Target, inorganic diphosphatase from an Altiarchaeales archaeon (possibly a single domain): MKILVETPKYSFKKYRKKRRGYAVDLVSPIPTPFNYGIILNTKADDGLPQDAIILGEKQPQGRELEAEKLGVACFTDEGIQDNKIIVSTKKRVDWQDKIKINLFFHVYSLYKKIVGLTTKGRIPDTRFEGIIFEGA

Starting minibinder, 87 residues: QPPSALLPILEAMAARFVAAIMLQAQLEAEREEEAAEGDDDDDDDDDDDDAEARRRRRRRRARVAIVMAVLLALLKLLRYLRRRYQQ

Backbone model:
């Protein structure tokens, strides 16, 4: 799979590629413990490219990589399924990466609930449902 | 070791969390303003929409202020507990 890095590892802001560079999509309460971006030449249910969690060393914004799918982080955002594909250039996932992804998405879910309460006056149906790894 | 070693870390994380919420609320307010400005096709009939937009902004600002006050009060409590445990 061909991957574009939109958000380098350890960023405090999630970015989305636009026609002219990158725009901030979300302010993160913690530095992201992984690179984040999209799978090129894909469309998810919302018409946007499929989101990807990109394991490994920090990569610069705009870097294109070849990586293989290792699993799926199952997430619902405001009642809509918003799963993230976990990719890496390695064939396996370290136990540390499993912990990082789990911890990050639990914090992220709480964060989005608080932001939704603050900005919209209600707690959205935003939750992390776990990770499914391939090969077991 | 003792729980007092975790309190500075928790305080720092809580402070970052509060700052992120404030910045995200500002970002979403800016997006809402941009969406309202870009929707000028029905200017003649937009008086009710302008009034609703102003009410929505006031409610949003009030909610943000209340939530931030509560979060800041909780952060102050956490700092008080940190000081009490680290004496």
């Amino acid at each position: 799979m061909k991957i574009l890095v939109e958000t380098p590892k350890y960023s405090f802001k999630k970015y989305r590629k636009k026609r002219r560079g990158y725009a901030v999509d979300l302010v993160s309460p913690i530095p992201t413990p992984f690179n984040y971006g999209i799978i090129l030449n894909t469309k998810a249910d919302d018409g946007l490219p499929q989101d990807a969690i990109i394991l490994g060393e920090k990569q610069p914004q705009g870097r294109e990589l070849e990586a293989e799918k290792l699993g799926v982080a199952c997430f619902t955002d405001e009642g809509i399924q918003d799963n993230k594909i976990i990719v890496s250039t390695k064939k396996r996932v370290d136990w540390q990466d499993k912990i990082k992804i789990n911890l990050f998405f639990h914090v992220y879910s709480l964060y989005k609930k608080i932001v939704g309460l603050t900005t919209k006056g209600r707690i959205p149906d935003t939750r992390f449902e776990g990770i499914i790894f391939e090969g077991a | 070791q003792p729980p007092s070693a975790l309190l500075p870390i928790l305080e720092a994380m809580a402070a970052r969390f509060v700052a992120a919420i404030m910045l995200q609320a500002q970002l979403e307010a800016e997006r809402e303003e941009e969406a309202a400005e870009g929707d000028d096709d029905d200017d003649d009939d937009d008086d009710d929409d302008d009034a609703e937009a102003r009410r929505r902004r006031r409610r949003r600002r009030a909610r943000v202020a209340i939530v931030m006050a509560v979060l800041l009060a909780l952060l102050k409590l956490l700092r008080y507990l940190r000081r009490r445990y680290q004496q």

The site comprised a target helix running through Val107, Leu110, Tyr111, Ile114, Val115 and Leu117 to Lys120, a strand from Val24 to Val27, and loop residues including Phe12, Pro29 and Gly121. The binder's first helix lay across both the target helix and the strand, while its second met the region around Thr118. All structures and binding outcomes described here are computational predictions, with no experimental measurement behind them. Each candidate was compared with the template, the best design up to that point, and all changes were made in the binder.

The first candidate combined Ala20Thr, Gln24Asp and Glu28Gln, and predicted affinity decreased sharply. In the template, Ala20 sat against target Pro29 and Tyr111, Gln24 hydrogen-bonded to the backbone of target Val27, and Glu28 bonded to target Thr119. No reliable pose emerged. A branched threonine may crowd position 20, and aspartate may be too short to replace the glutamine.

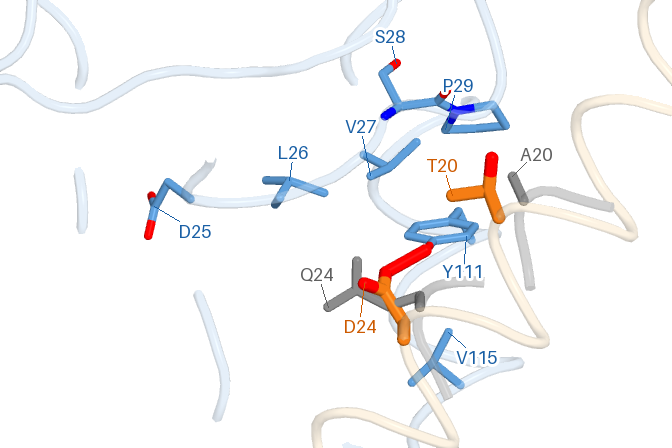
Ala20Thr and Gln24Asp near target Val27, Pro29 and Tyr111, with old side chains in gray, new ones in orange and target residues in blue. The close-ups each come from a single predicted structure, whose polar contacts are dashed; the description keeps to bonds found in a majority of the models.

Arg16Met alone had a negative predicted effect. The arginine had rested against Phe12 in a target loop, and the methionine variant could not be placed with confidence. That contact did not by itself explain the loss.

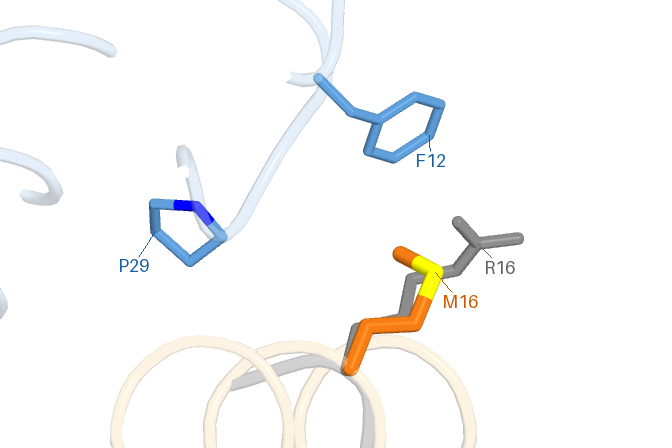
Arg16Met beside target Phe12 and Pro29.

With Ala25Leu and Arg63Tyr, the design was less likely to bind, by the model, and its pose was uncertain. Ala25 had only grazed target Thr119, whereas Arg63, on the second helix, hydrogen-bonded to the backbone of target Thr118 and Thr119. Arginine suits the exposed carbonyls at a helix end, and tyrosine probably could not reproduce those bonds.

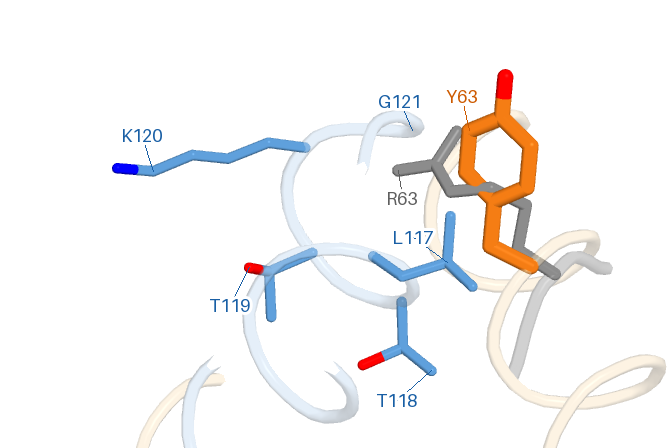
Arg63Tyr near target Thr118, Thr119, Lys120 and Gly121.

Pairing Gln24Asn with Arg63Tyr lowered predicted affinity greatly and left no dependable pose. Asparagine keeps the amide but is one carbon shorter, perhaps too short to lie between target Leu26 and Val115 and still reach the Val27 backbone. Both changed residues had bonded to the target backbone, and their contributions could not be separated.

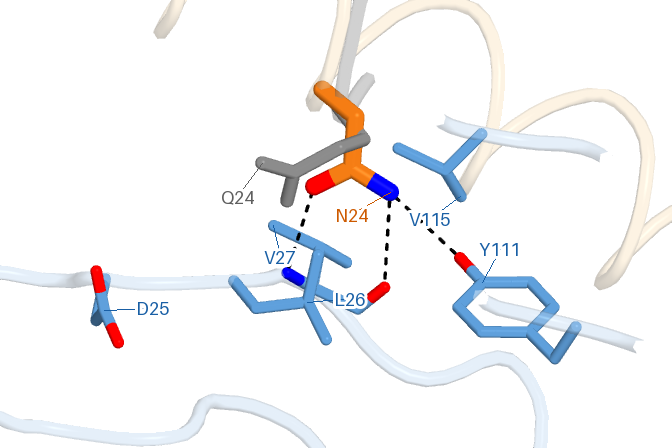
Gln24Asn near target Leu26, Val27 and Val115.

The predicted effect of Phe17Ser, Ala20Leu and Arg63Lys was strongly negative, with no convincing placement. Phe17 had covered a hydrophobic patch of target Pro29, Leu110, Tyr111 and Ile114, which serine would leave largely bare. Leucine may also have overfilled position 20, and lysine offers fewer hydrogen-bond donors than arginine.

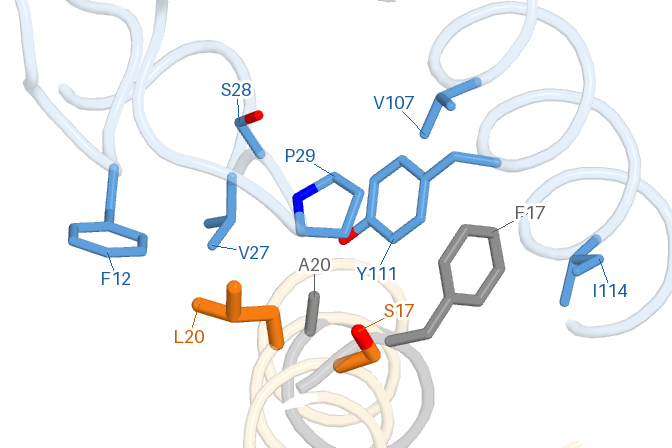
Ala20Leu and Phe17Ser near target Pro29, Tyr111 and Ile114.

Leu27Tyr decreased predicted affinity. The leucine had only brushed Val24 and Asp25 on the target strand, while the tyrosine settled against Val24. This closer contact brought no benefit, and the contacts gave no clear reason for the decline.

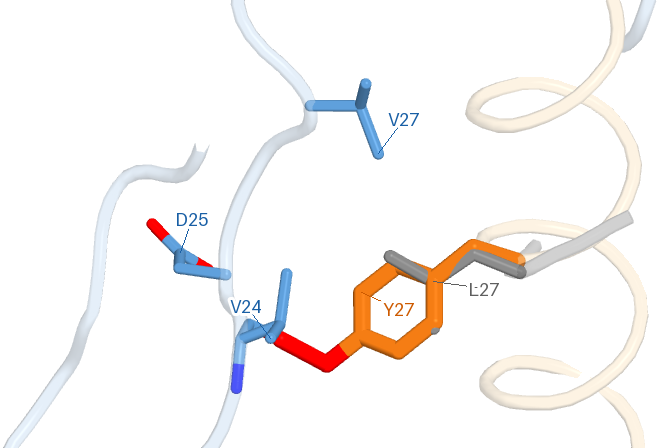
Leu27Tyr beside target Val24, Asp25 and Val27.

Ala25Ile increased predicted affinity and became the template. Where alanine had hardly reached the target, isoleucine lay against Thr118 and Thr119, plausibly covering their methyl groups. Binder Ile21 also gained target Val115, although Ala20 lost contact with target Pro29 and Arg63 with target Lys120.

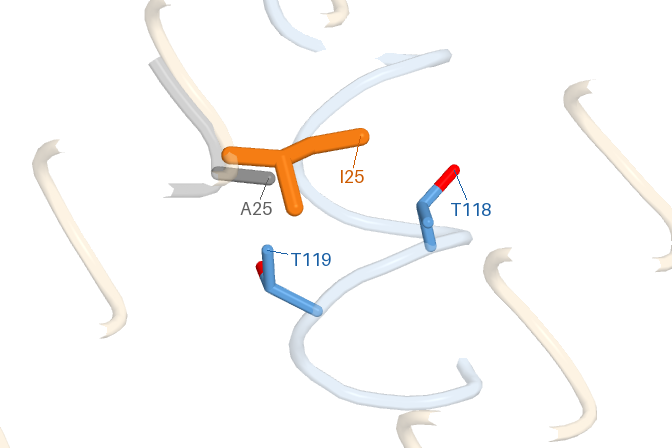
Ala25Ile beside target Thr118 and Thr119.

A candidate carrying Phe17Val, Gln24Met and Val67Asn was far less likely to bind, by the model, and had no trustworthy pose. Valine would cover less of the patch beneath Phe17, which now included target Val107. Methionine could not donate the hydrogen bond made by Gln24, and asparagine put a polar group where Val67 had met target Thr118. Any of these may have contributed.

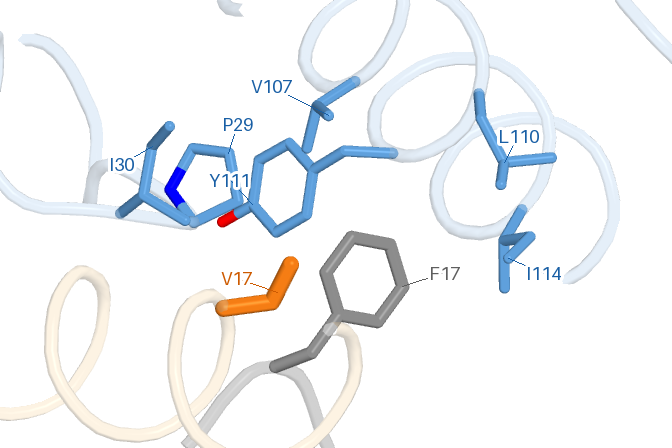
Phe17Val, laid onto the template's pose, near target Pro29, Val107, Leu110, Tyr111 and Ile114.

Predicted affinity fell steeply with Phe17Asp, Ala20Phe and Val64Gln, and the pose was unresolved. These changes brought a charge to the hydrophobic patch, a large ring to the close approach to target Tyr111, and an amide to a nonpolar contact with target Thr118. The ring added at position 20 evidently did not compensate for the other changes.

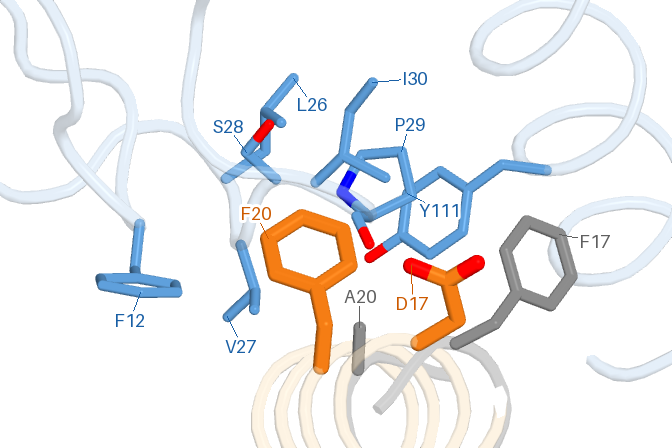
Phe17Asp and Ala20Phe, laid onto the template's pose, near target Phe12, Pro29 and Tyr111.

Leu27Met, Val64Tyr and Val67Leu together left predicted affinity about the same, and the template was kept. Met27 made fuller contact with target Val24 and Leu26, Tyr64 stayed on target Thr118, and Leu67 added target Ile114. Arg63 gained a bond to the target Leu117 backbone, while Ile21 lost target Val115. The second helix apparently had room for larger side chains.

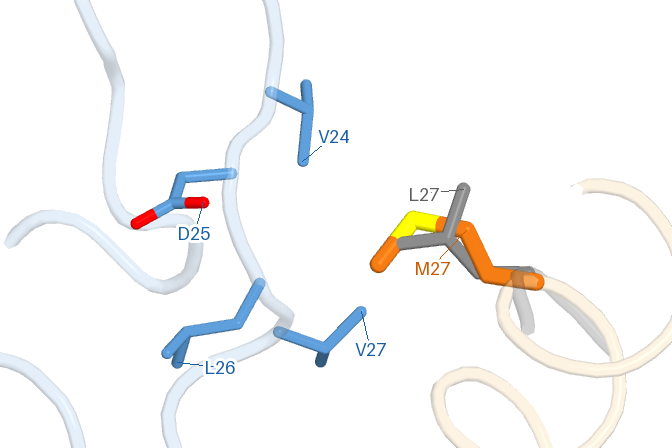
Leu27Met along target Val24 to Val27.

The predicted effect of Leu6Pro, Ile21Val and Glu33Ala was neutral, and they were not retained. Positions 6 and 33 had no lasting contact with the target before or after. Val21 gave up target Val115 but kept Tyr111 and Ile114, suggesting that a smaller branched side chain sufficed.

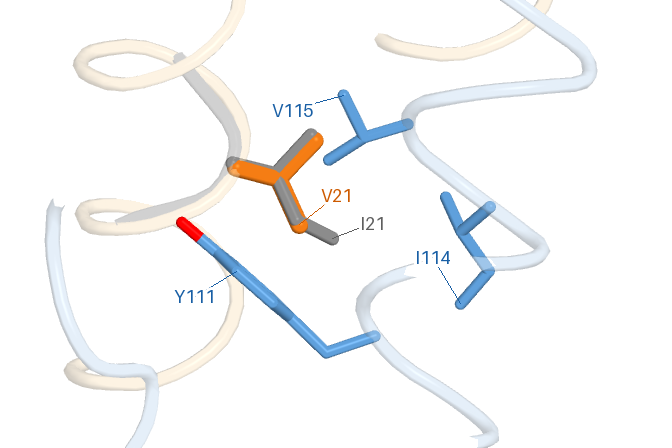
Ile21Val beside target Tyr111, Ile114 and Val115.

Met13Leu, Met22Pro and Val67Ile had a positive predicted effect, and all three were carried forward. Leu13 reached target Val107, which methionine had not steadily touched, and Ile67 added target Leu117 to its Thr118 contact. Position 22 remained off the interface. Binder Arg16 and Ala20 gained target Pro29 and Leu27 gained target Leu26, while Ile21 lost target Val115. Broader hydrophobic coverage may explain the gain, though no change was isolated.

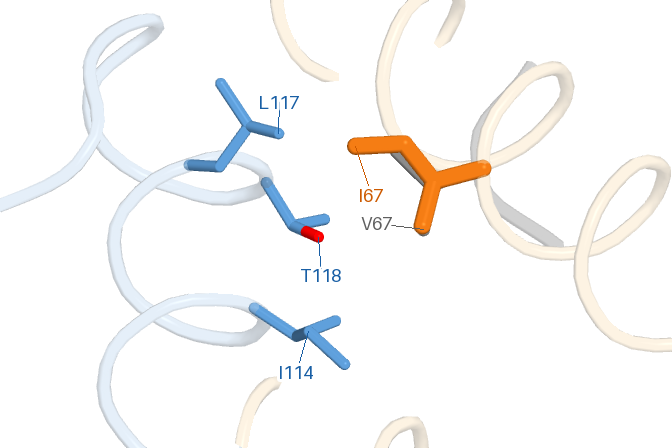
Val67Ile beside target Ile114, Leu117 and Thr118.

With Arg31Phe, Ala51Glu and Arg60Met, predicted affinity hardly moved and the template stood. Phe31 lay against target Asp25, giving up the arginine's salt bridge and backbone hydrogen bond to that residue. Met60 touched target Thr119 as arginine had, and position 51 stayed clear of the target. The salt bridge thus appeared dispensable in this combination.

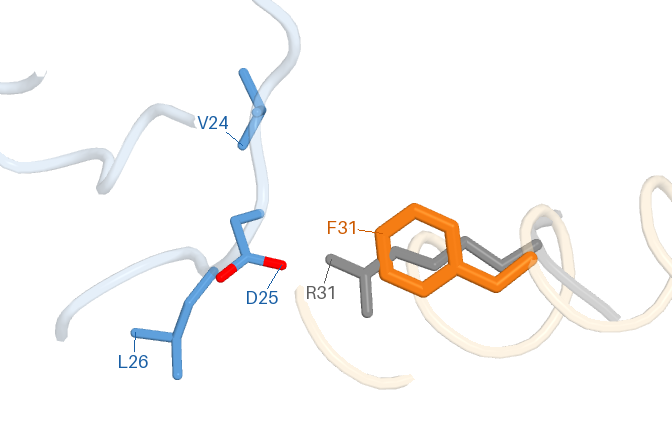
Arg31Phe beside target Val24, Asp25 and Leu26.

Arg16Tyr with Ile21Trp produced a large decrease in predicted affinity, and the model could not settle on a pose. Arg16 had lain against target Phe12 and Pro29, and Ile21 against target Tyr111 and Ile114. Tryptophan may have been too bulky so near the target helix, although the tyrosine could also have been responsible.

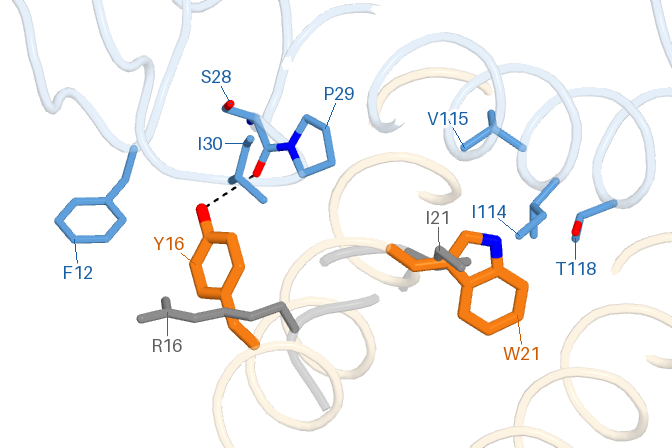
Arg16Tyr and Ile21Trp near target Phe12, Pro29, Ile114 and Val115.

Ile21Val and Ile25Val made the design more likely to bind, by the model, and both entered the template. Val21 kept target Tyr111 and Ile114, while Val25 touched both Thr118 and Thr119, where isoleucine had by then held only Thr118. Binder Arg63 gained side-chain packing with target Thr118, and Leu27 and Arg60 lost their contacts with target Leu26 and Thr119, respectively. The two smaller residues may have let the helices sit together more snugly.

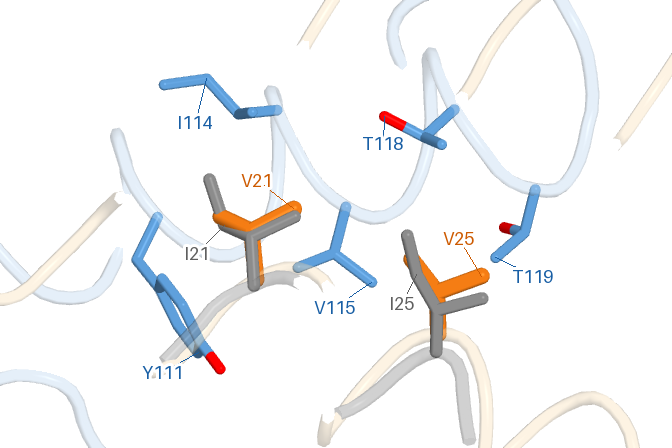
Ile21Val and Ile25Val against target Tyr111, Ile114, Thr118 and Thr119.

Pro3Ile and Leu23Gln had no appreciable predicted effect and were set aside. Position 3 lay outside the interface, and binder Glu28 gained contact with target Thr119. Gln23 leaned on target Val27 as leucine had, so this contact seemed to tolerate a polar side chain.

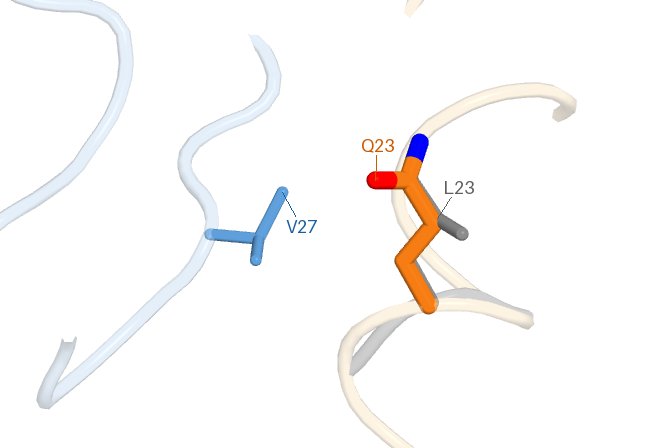
Leu23Gln beside target Val27.

Predicted affinity was likewise little altered by Glu28Gln and Leu72Arg, which were not kept. Either residue at position 28 only skimmed target Val115 and Thr119, position 72 made no steady contact, and Arg63 lost its packing against target Thr118. This suggested that the first candidate's loss arose at positions 20 or 24, although the template had since changed.

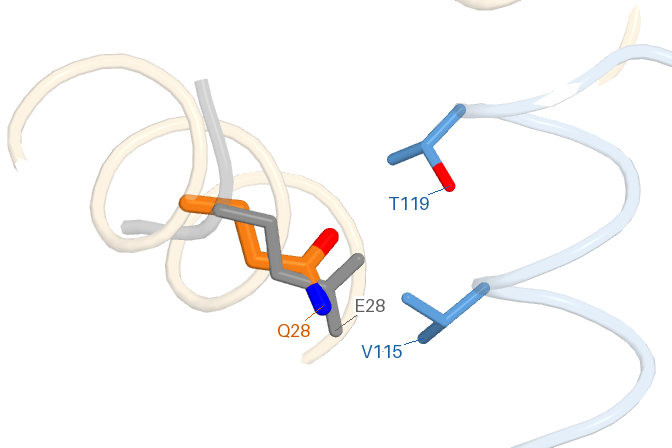
Glu28Gln near target Val115 and Thr119.

Val64Asp alone had a strongly negative predicted effect. Aspartate still lay against target Thr118, as valine had. Since tyrosine had been accommodated here, the likely cause was the cost of partly burying a charge, and size seemed less important.

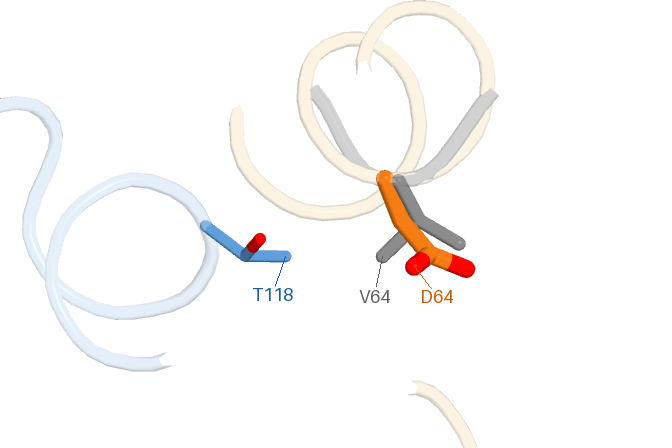
Val64Asp beside target Thr118.

Arg16Gly, Leu23Gln and Arg54Ala left the design about as likely to bind, by the model, and the template was unchanged. Gly16 lost target Phe12 and scarcely reached Pro29, Gln23 stayed on target Val27, and binder Ala20 gained Val27. Position 54 was away from the target. Arginine was therefore not essential at position 16 in this setting, leaving the earlier methionine result unexplained.

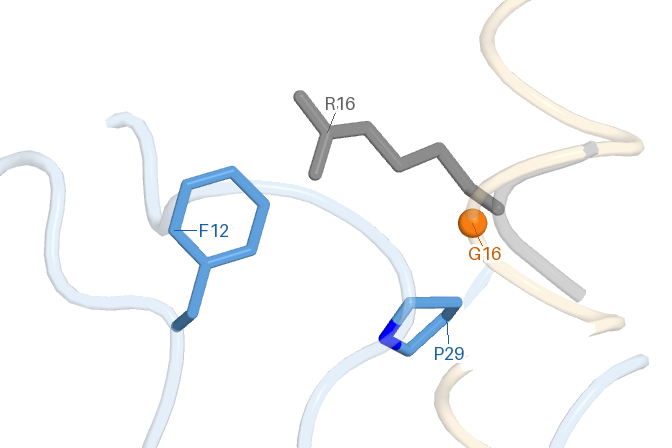
Arg16Gly near target Phe12 and Pro29.

The best design carried Met13Leu, Ile21Val, Met22Pro, Ala25Val and Val67Ile. Its predicted affinity was far higher than that of the starting design, and its interface was modelled with confidence.

Final sequence: QPPSALLPILEALAARFVAAVPLQVQLEAEREEEAAEGDDDDDDDDDDDDAEARRRRRRRRARVAIIMAVLLALLKLLRYLRRRYQQ

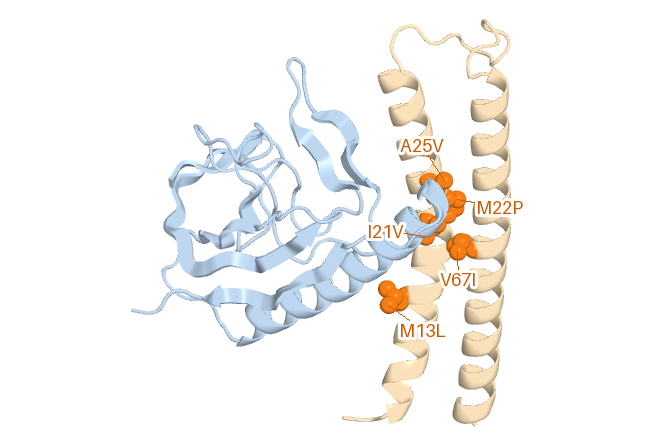
The final complex, with the target in pale blue, the binder in pale orange and the side chains that differ from the start as orange spheres.

Overall, the predictions favored a closely fitted, mostly nonpolar face along the target helix. This meant Phe17 over the patch around target Tyr111, a small alanine at position 20, compact valines at 21 and 25, and aliphatic residues at 13 and 67 reaching target Val107 and Leu117. Position 64 suited an uncharged, largely hydrophobic side chain against target Thr118. The predictions also favored keeping Gln24 and Arg63 for their hydrogen bonds to the target backbone. Every candidate replacing binder residue 17, 20, 24 or 63 fared worse, though always with other changes present. Positions 23, 28, 31 and 60 were more permissive. The clearest change to avoid was aspartate at 64, followed by tyrosine at 27 and methionine at 16, with bulky residues at 20 and 21 also suspect.